The binding site on this nitroreductase domain-containing protein from Roseburia sp. OF03-24 is made mostly of loops, where charged side chains, exposed backbone and hydrophobic groups lie side by side. A binder has to cover the greasy parts without leaving polar neighbours buried and unpaired. All structures and binding outcomes here were computed, not measured.

Target sequence: MKGFNFMNIDDAILNRFSCREFSSKQLTDSQITEILNVARYAPSPKNRQPWRFFIVRNAERKTFVKIFEKNGDIFCCADKLNEFNSENQTYKILNEADTIILVFNLYYSRTILGKDDPLFDVTNIQAIGAAIQNMLLKATSMGIGSLWVCDVFSHNQQLCSQYCPDGQLIAAIALGYPKKNGLKSFRKPLEDLIITKQE

Starting 89-residue minibinder: GYYADLRFVLEDLAAARRYLRTQATDRREANRWFRRIDRVERRVRARLADPDPTDEQFERLLWGVQDFKVAFRRYVREVEARKAARARR

Modelled complex:
Amino acid sequence: MKGFNFMNIDDAILNRFSCREFSSKQLTDSQITEILNVARYAPSPKNRQPWRFFIVRNAERKTFVKIFEKNGDIFCCADKLNEFNSENQTYKILNEADTIILVFNLYYSRTILGKDDPLFDVTNIQAIGAAIQNMLLKATSMGIGSLWVCDVFSHNQQLCSQYCPDGQLIAAIALGYPKKNGLKSFRKPLEDLIITKQE
Amino acid sequence: GYYADLRFVLEDLAAARRYLRTQATDRREANRWFRRIDRVERRVRARLADPDPTDEQFERLLWGVQDFKVAFRRYVREVEARKAARARR
Repeated sequence: MKGFNFMNIDDAILNRFSCREFSSKQLTDSQITEILNVARYAPSPKNRQPWRFFIVRNAERKTFVKIFEKNGDIFCCADKLNEFNSENQTYKILNEADTIILVFNLYYSRTILGKDDPLFDVTNIQAIGAAIQNMLLKATSMGIGSLWVCDVFSHNQQLCSQYCPDGQLIAAIALGYPKKNGLKSFRKPLEDLIITKQE
Repeated sequence: GYYADLRFVLEDLAAARRYLRTQATDRREANRWFRRIDRVERRVRARLADPDPTDEQFERLLWGVQDFKVAFRRYVREVEARKAARARR
């Protein structure tokens, strides 16, 4: 019987951080399965469960990294050492992470011909956000670092074509053991976030 | 609710039939899609006629309907690509 984590919900929420530096220590298949399994318990409209996951690990990482390469070299921008940009930082993070989970919305349109229905789209994306947050909190409770990566949208067409041609790319989740503890992000005071009814 | 969702599916299937009648490029392929639409419609109408279904029965039917819509949209993309290729000639 494997041990279990006694981290309560408050500790997981407060300790979760955006992990941008990963150690070389590897995750196990069991750990990845545990993290994905909690995503299934997120609520969704009409229990629709629109989320789909692709696990990028091991040999598949080479195929994945090539999508991000420029002129066949993912580090060609790094040859301009003093001109670092966000695209290079994202590539480094995706290379260092043990596992990337690609998250897709399979049900991105209500209508059979694909006409926009913004409420249908928004509620499915909200459900996927809940599933992702479950994954991030579970990873935190296991001592595993995580990053919700949004910069992958610049390669949206290539990623969908490669991994889920019928779906909509929502996010990439980087997973791995953190190299160091994260710094706590600033949070706006609660009173600034509560809307006051106007007269 | 679930019944309103199922009635919407019937309207949506009618839209798919109109697309097949006006835009299809292959008669055999279109006939296979008409038969699939007929099967989906029969399942939806049977559920609408059920006086006391469970939530799970609605959810399972709607999952199947959503998957069918995904497949049909893929077909639409294929048809539009064929038309675009012909237009360049």

The binder faced the site with helices 1 and 3, meeting the target's Lys46 and Asn47, the loop from Leu106 to Leu113, and Asp166. Each trial applied script-chosen substitutions to the template, the best design up to that point, and was judged against it.

## Trial 1: E59P + V70I

On binder helix 3, Glu59 hydrogen-bonded to the target's Asn47, and Val70 packed against its Leu106, Tyr107 and Asp166. Predicted binding was sharply reduced, and the variant could not be placed reliably on the target. Proline cannot supply that side-chain bond and may have distorted the helix, while isoleucine may have crowded its spot.

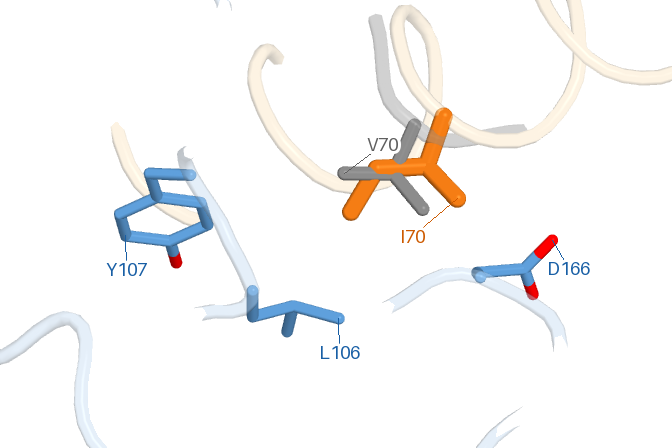
V70I beside target Leu106, Tyr107 and Asp166, with the old side chain gray, the new one orange and target residues blue. In every panel, a dashed line is a polar contact in that particular model; the text goes by what most predictions agree on, which may be fewer bonds.

## Trial 2: D67W + V70M

Binder Asp67 hydrogen-bonded to the target's Tyr107, which Val70 also touched, a helical turn away. The variant ranked far lower, with no dependable model of the complex. Enlarging both residues probably overfilled the space around Tyr107, and tryptophan gave up the acceptor oxygens of aspartate.

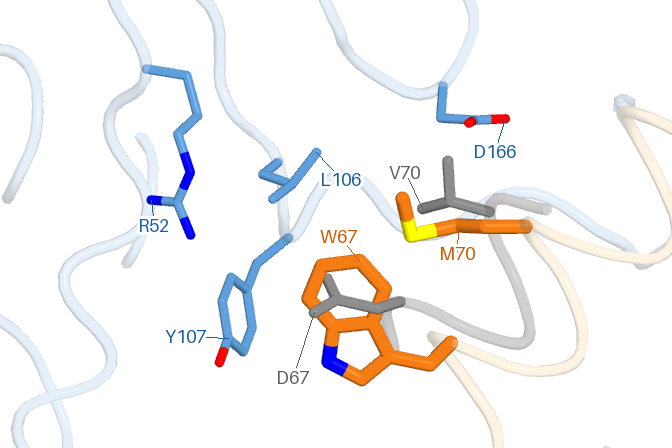
D67W + V70M with target Arg52, Leu106, Tyr107 and Asp166.

## Trial 3: R73Y

Arg73, on binder helix 3, hydrogen-bonded to the backbone of target Thr111 and lay against Ile112 and Leu113. This substitution alone greatly reduced predicted binding and left the binding geometry uncertain. Arginine combines a flexible hydrocarbon stem with a hydrogen-donating tip, and a rigid tyrosine ring probably could not serve the loop in both ways.

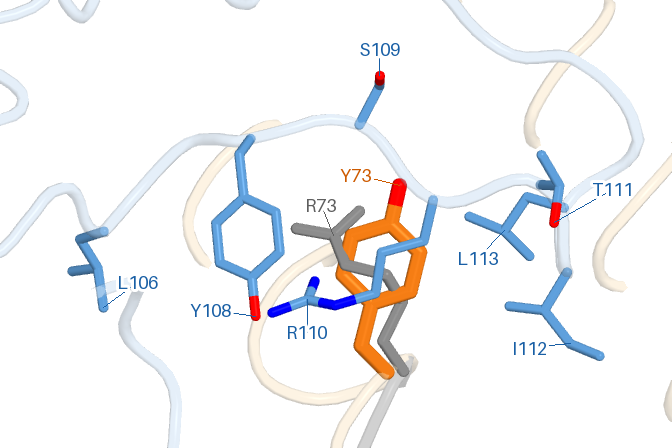
R73Y by the target loop, including Thr111, Ile112 and Leu113.

## Trial 4: A15I + R77Q

Ala15, on binder helix 1, only grazed target Leu113, and Arg77, on helix 3, formed a salt bridge with target Asp166. The pair ranked lower than the template. Ile15 packed on the target's Ile112 and Leu113, but Gln77 merely brushed its Tyr108, and binder Arg73 lost its packing on Ile112. The added hydrophobic contact apparently did not repay the lost charge pair and the disturbed packing.

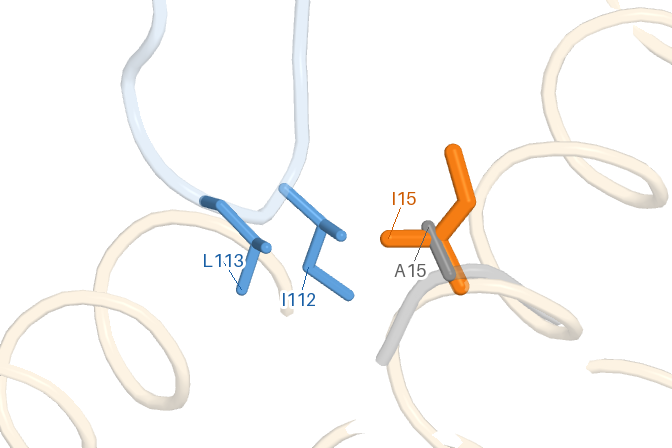
A15I next to target Ile112 and Leu113.

## Trial 5: G1A + Q66L

The binder's Gly1 made only a glancing contact with target Lys46, while Gln66, on helix 3, rested on target Tyr107. Predicted binding improved, and both substitutions entered the template. Ala1 remained marginal, whereas Leu66 packed on the target's Arg48 as well as Tyr107. Leucine suits an aromatic ring and the hydrocarbon part of arginine, making it the likelier contributor, though it was not tested alone. The gain came despite binder Asp5 losing its salt bridge to target Arg110.

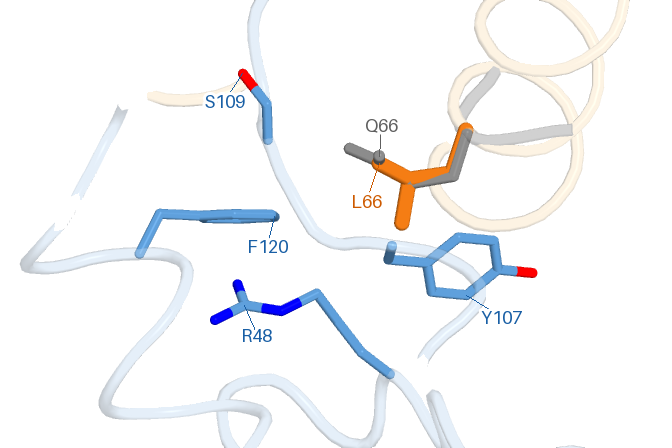
Q66L among target Arg48, Tyr107, Ser109 and Phe120.

## Trial 6: D12H + K69F

Binder Asp12, on helix 1, packed on target Thr111 and Ile112 and hydrogen-bonded to the Ile112 backbone. From helix 3, Lys69 bonded to the target's Arg110 backbone and also touched Ile112. The result ranked far lower, and no trustworthy complex emerged. Two rings had replaced two partners of the loop's backbone, so crowding and lost hydrogen bonds were both plausible causes.

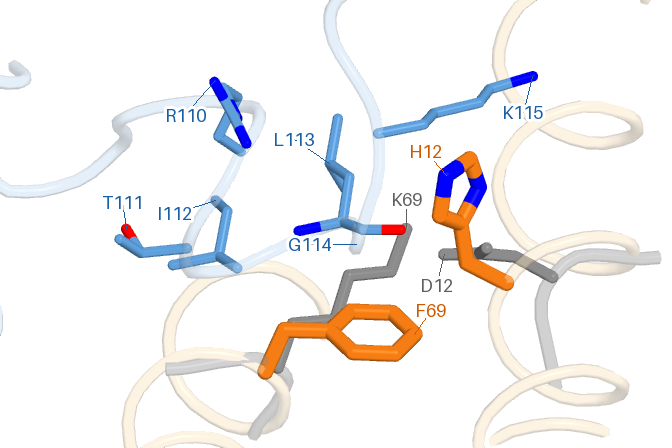
D12H + K69F along the target loop from Arg110 to Lys115.

## Trial 7: D5G + F72Y

Asp5, on binder helix 1, formed a salt bridge with target Lys46, and Phe72, on helix 3, packed on target Ile112 and Leu113. Predicted binding was heavily reduced, with no convincing placement of the binder. Glycine removed the charge partner, and tyrosine brought a hydroxyl to a hydrophobic contact. Either could have been responsible.

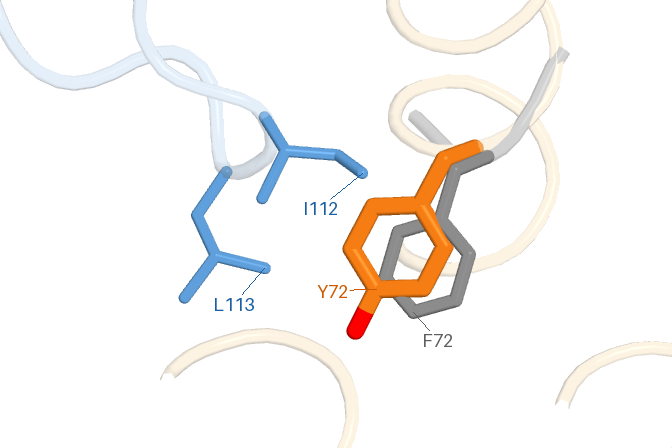
F72Y, laid onto the earlier design's pose, with target Ile112 and Leu113.

## Trial 8: V9H + K69N

Val9, on binder helix 1, had no consistent contact with the target, while Lys69 held the target's Arg110 backbone and touched Ile112. This variant ranked higher and became the template. His9 now packed on Arg110, and Asn69 kept both interactions of the lysine. Binder Ala15 took up packing on target Leu113 as Tyr19 let go of it. The histidine contact may have helped, as may a compact, neutral hydrogen-bond donor near a positively charged arginine, but the two effects were not separated.

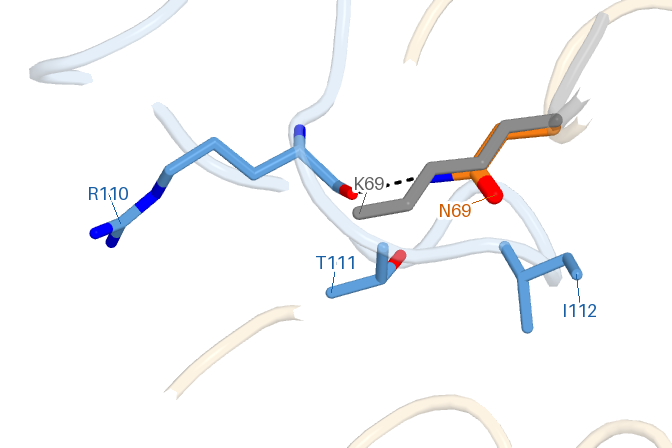
K69N with target Arg110, Thr111 and Ile112.

## Trial 9: D12E + D67Q

The binder's Asp12 hydrogen-bonded to the backbone of target Ile112, and Asp67 to target Tyr107. Although both replacements were chemically mild, predicted binding was greatly reduced and the complex could not be modelled with confidence. Each side chain grew by a methylene, which may have pushed its polar end past its partner. Position 67 also lost its charge.

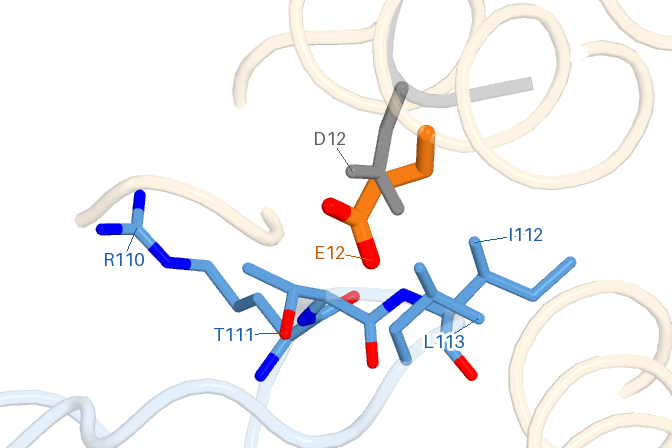
D12E, laid onto the earlier design's pose, near target Arg110, Thr111, Ile112 and Leu113.

## Trial 10: D5L + F68D

Binder Asp5 paired with target Lys46, and Phe68, on helix 3, packed against target Ile112. The variant ranked far below the template. Leu5 still touched Lys46 but could not pair with its charge, and Asp68 made no lasting target contact. Binder Tyr2, His9 and Ala15 also lost their packing, suggesting that helix 1 had loosened. Both substitutions looked like chemical mismatches, one putting a hydrocarbon against a charge and the other a charge in place of a hydrophobic contact.

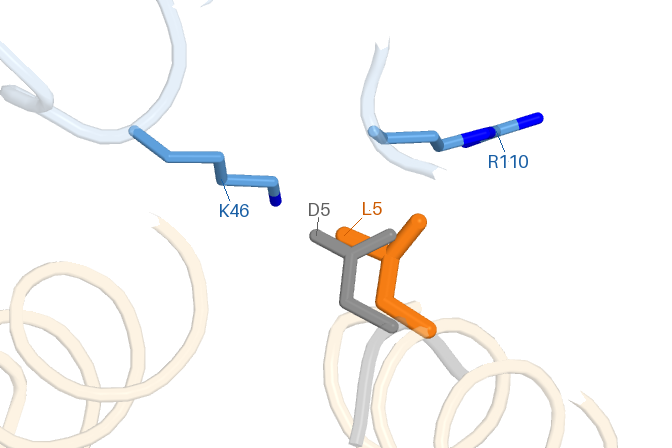
D5L with target Lys46 and Arg110.

## Trial 11: L13V + N69Q

Leu13, on binder helix 1, lightly touched target Ile112, and Asn69 bonded to the target's Arg110 backbone while packing on Ile112. A large reduction in predicted binding followed. Gln69 kept both interactions, but Val13 had no regular target contact, and binder His9 and Ala15 came away from target Arg110 and Leu113. Helix 1 may have shifted, though the contacts did not show which substitution was responsible. Length alone was a weak explanation at position 69, where the longer lysine had been accommodated.

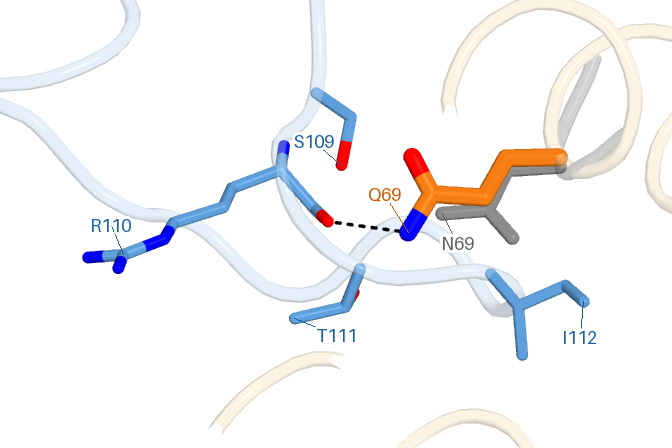
N69Q beside target Ser109, Arg110, Thr111 and Ile112.

## Trial 12: L13R + R77F

Binder Leu13 sat at the fringe of target Ile112, and Arg77 was salt-bridged to target Asp166. The design ranked far lower and yielded no credible complex. As with glutamine earlier, position 77 could no longer pair with the aspartate. Arginine at position 13 may also have fitted poorly beside the hydrophobic isoleucine.

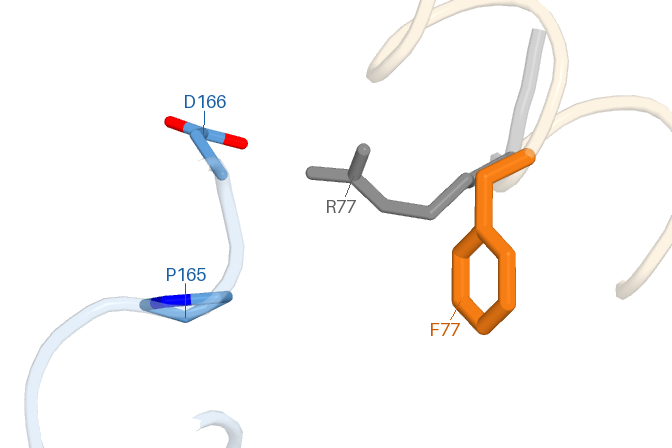
R77F, laid onto the earlier design's pose, by target Pro165 and Asp166.

## Trial 13: F34R

Phe34, on binder helix 2, had no persistent contact with the target. Predicted binding was essentially unchanged, and the template kept phenylalanine. Arg34 made no steady contact either, which probably explained why so large a chemical change mattered so little.

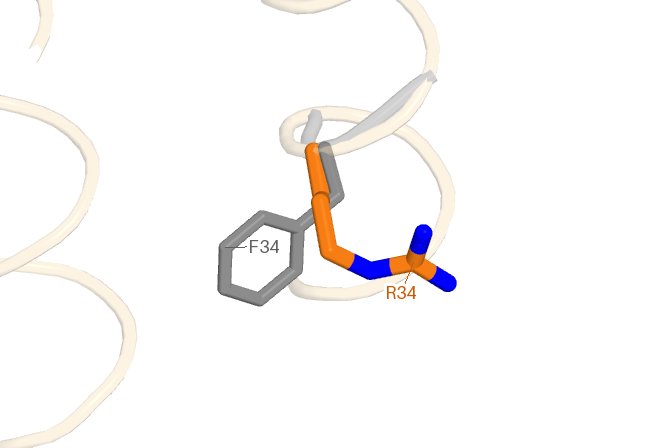
F34R, with no target residue close enough to be drawn.

## Trial 14: E59Q + D67N

The binder's Glu59 and Asp67 hydrogen-bonded to target Asn47 and Tyr107, respectively. With both acids turned into amides, the design ranked far lower. Asn67 kept its bond, while Gln59 switched to the backbone of target Lys46. Binder Asp5 regained its salt bridge to target Arg110 and Trp63 bonded to the target's Arg48 backbone, but His9 and Ala15 lost their packing. The acids may have mattered for their charge near these basic target residues, or for holding the binder in register.

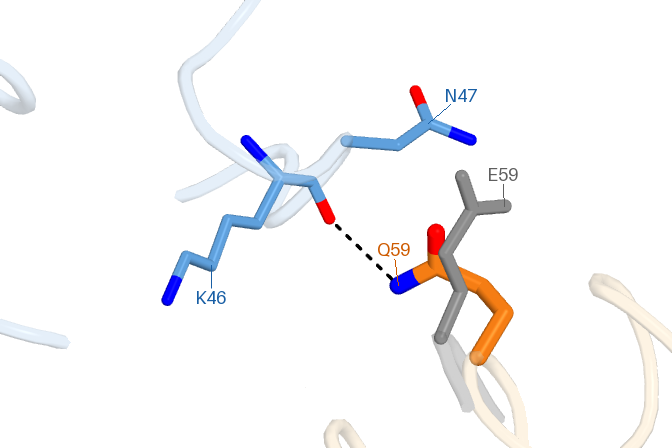
E59Q with target Lys46 and Asn47.

## Trial 15: E59N + L66Q

Binder Glu59 bonded to and packed on target Asn47, and Leu66 lay against target Arg48 and Tyr107. Predicted binding was reduced. Asn59 only skimmed the target's Lys46 and Asn47, and Gln66 kept Tyr107 but lost Arg48. Binder Arg73 gained a contact with target Ser109, while Phe8 lost one with Thr111. The reversal at position 66 fitted a preference for leucine, although the lost bond at 59 could also have explained the decline.

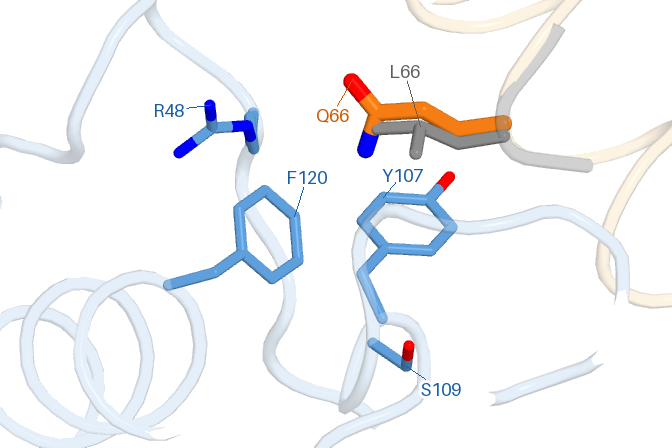
L66Q among target Arg48, Tyr107, Ser109 and Phe120.

## Trial 16: D5W + L66F

Binder Asp5 supplied the salt bridge to target Lys46, and Leu66 packed on target Arg48 and Tyr107. The substitutions ranked far lower, leaving the binder's position unresolved. Tryptophan, like glycine and leucine before it, removed the charge at position 5. Phenylalanine may have been too broad for the leucine's space, but it was never tried alone.

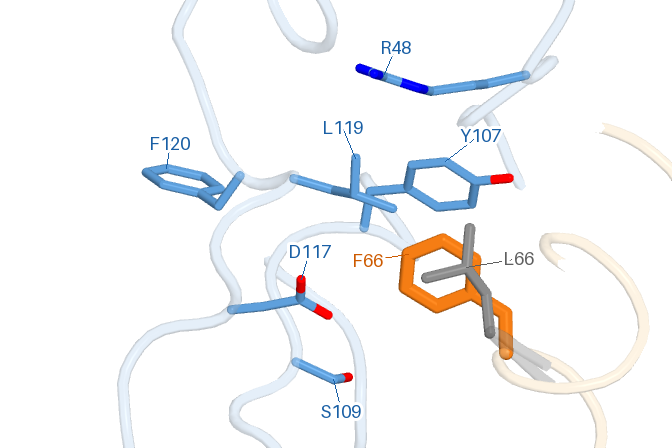
L66F near target Arg48, Tyr107, Leu119 and Phe120.

## Trial 17: A16G

Ala16, on binder helix 1, packed against target Ile112. Removing its methyl group improved predicted binding, and the substitution was kept. Gly16 hardly touched Ile112, but binder Tyr19 regained target Leu113, Leu66 reached target Arg110, and Asn69 packed on target Thr111. Glycine usually destabilizes a helix, yet here the extra room may have let the binder settle closer around the loop.

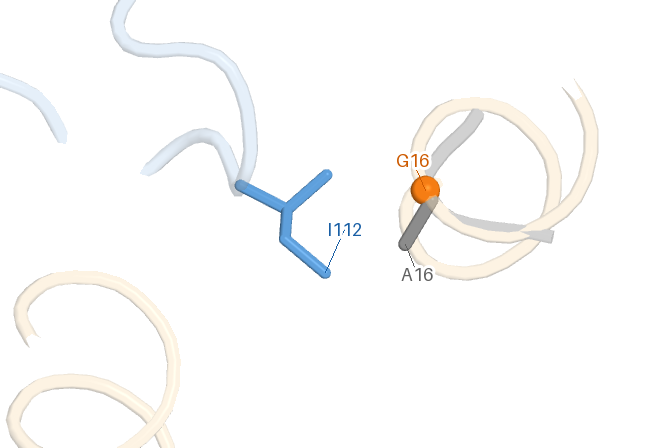
A16G beside target Ile112.

## What the target wants

The best design carried G1A + V9H + A16G + Q66L + K69N. It ranked far higher than the start, and its interface was predicted with confidence.

Final sequence: AYYADLRFHLEDLAAGRRYLRTQATDRREANRWFRRIDRVERRVRARLADPDPTDEQFERLLWGVLDFNVAFRRYVREVEARKAARARR

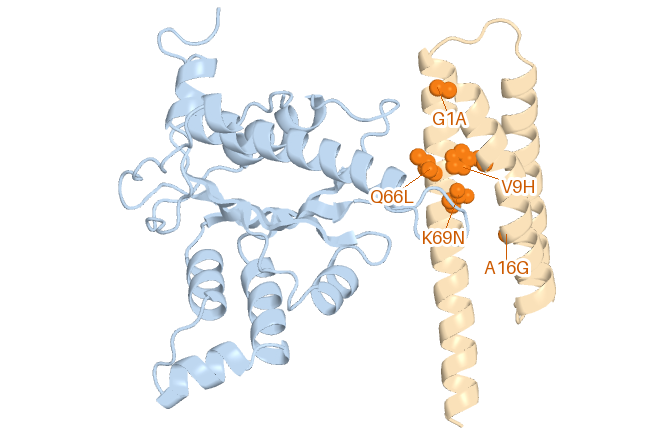
The whole final complex, with the target pale blue, the binder pale orange and side chains that differ from the start as orange spheres.

The predictions favored a close fit around the target's Arg110 to Leu113. Binder Phe8, His9, Ala15, Tyr19, Phe68 and Phe72 supplied packing there, with glycine preferred to alanine at position 16. Asp12, Asn69 and Arg73 hydrogen-bonded to the loop's backbone. Around target Tyr107, the favored arrangement was a moderately sized hydrophobic residue at 66, a small one at 70 and aspartate at 67.

Polar contacts flanked this centre. Binder Asp5 paired with target Lys46, Glu59 and Trp63 bonded to target Asn47, and Arg74 and Arg77 paired with target Asp166.

The predictions argued against neutralizing the charges at 5, 59, 67 and 77, adding bulk at 12, 67 or 70, replacing Leu13, or putting aromatic rings on the backbone-binding positions. Most of that evidence came from paired substitutions. Only the preferences for arginine over tyrosine at 73 and glycine over alanine at 16, and the indifference to arginine at 34, were isolated.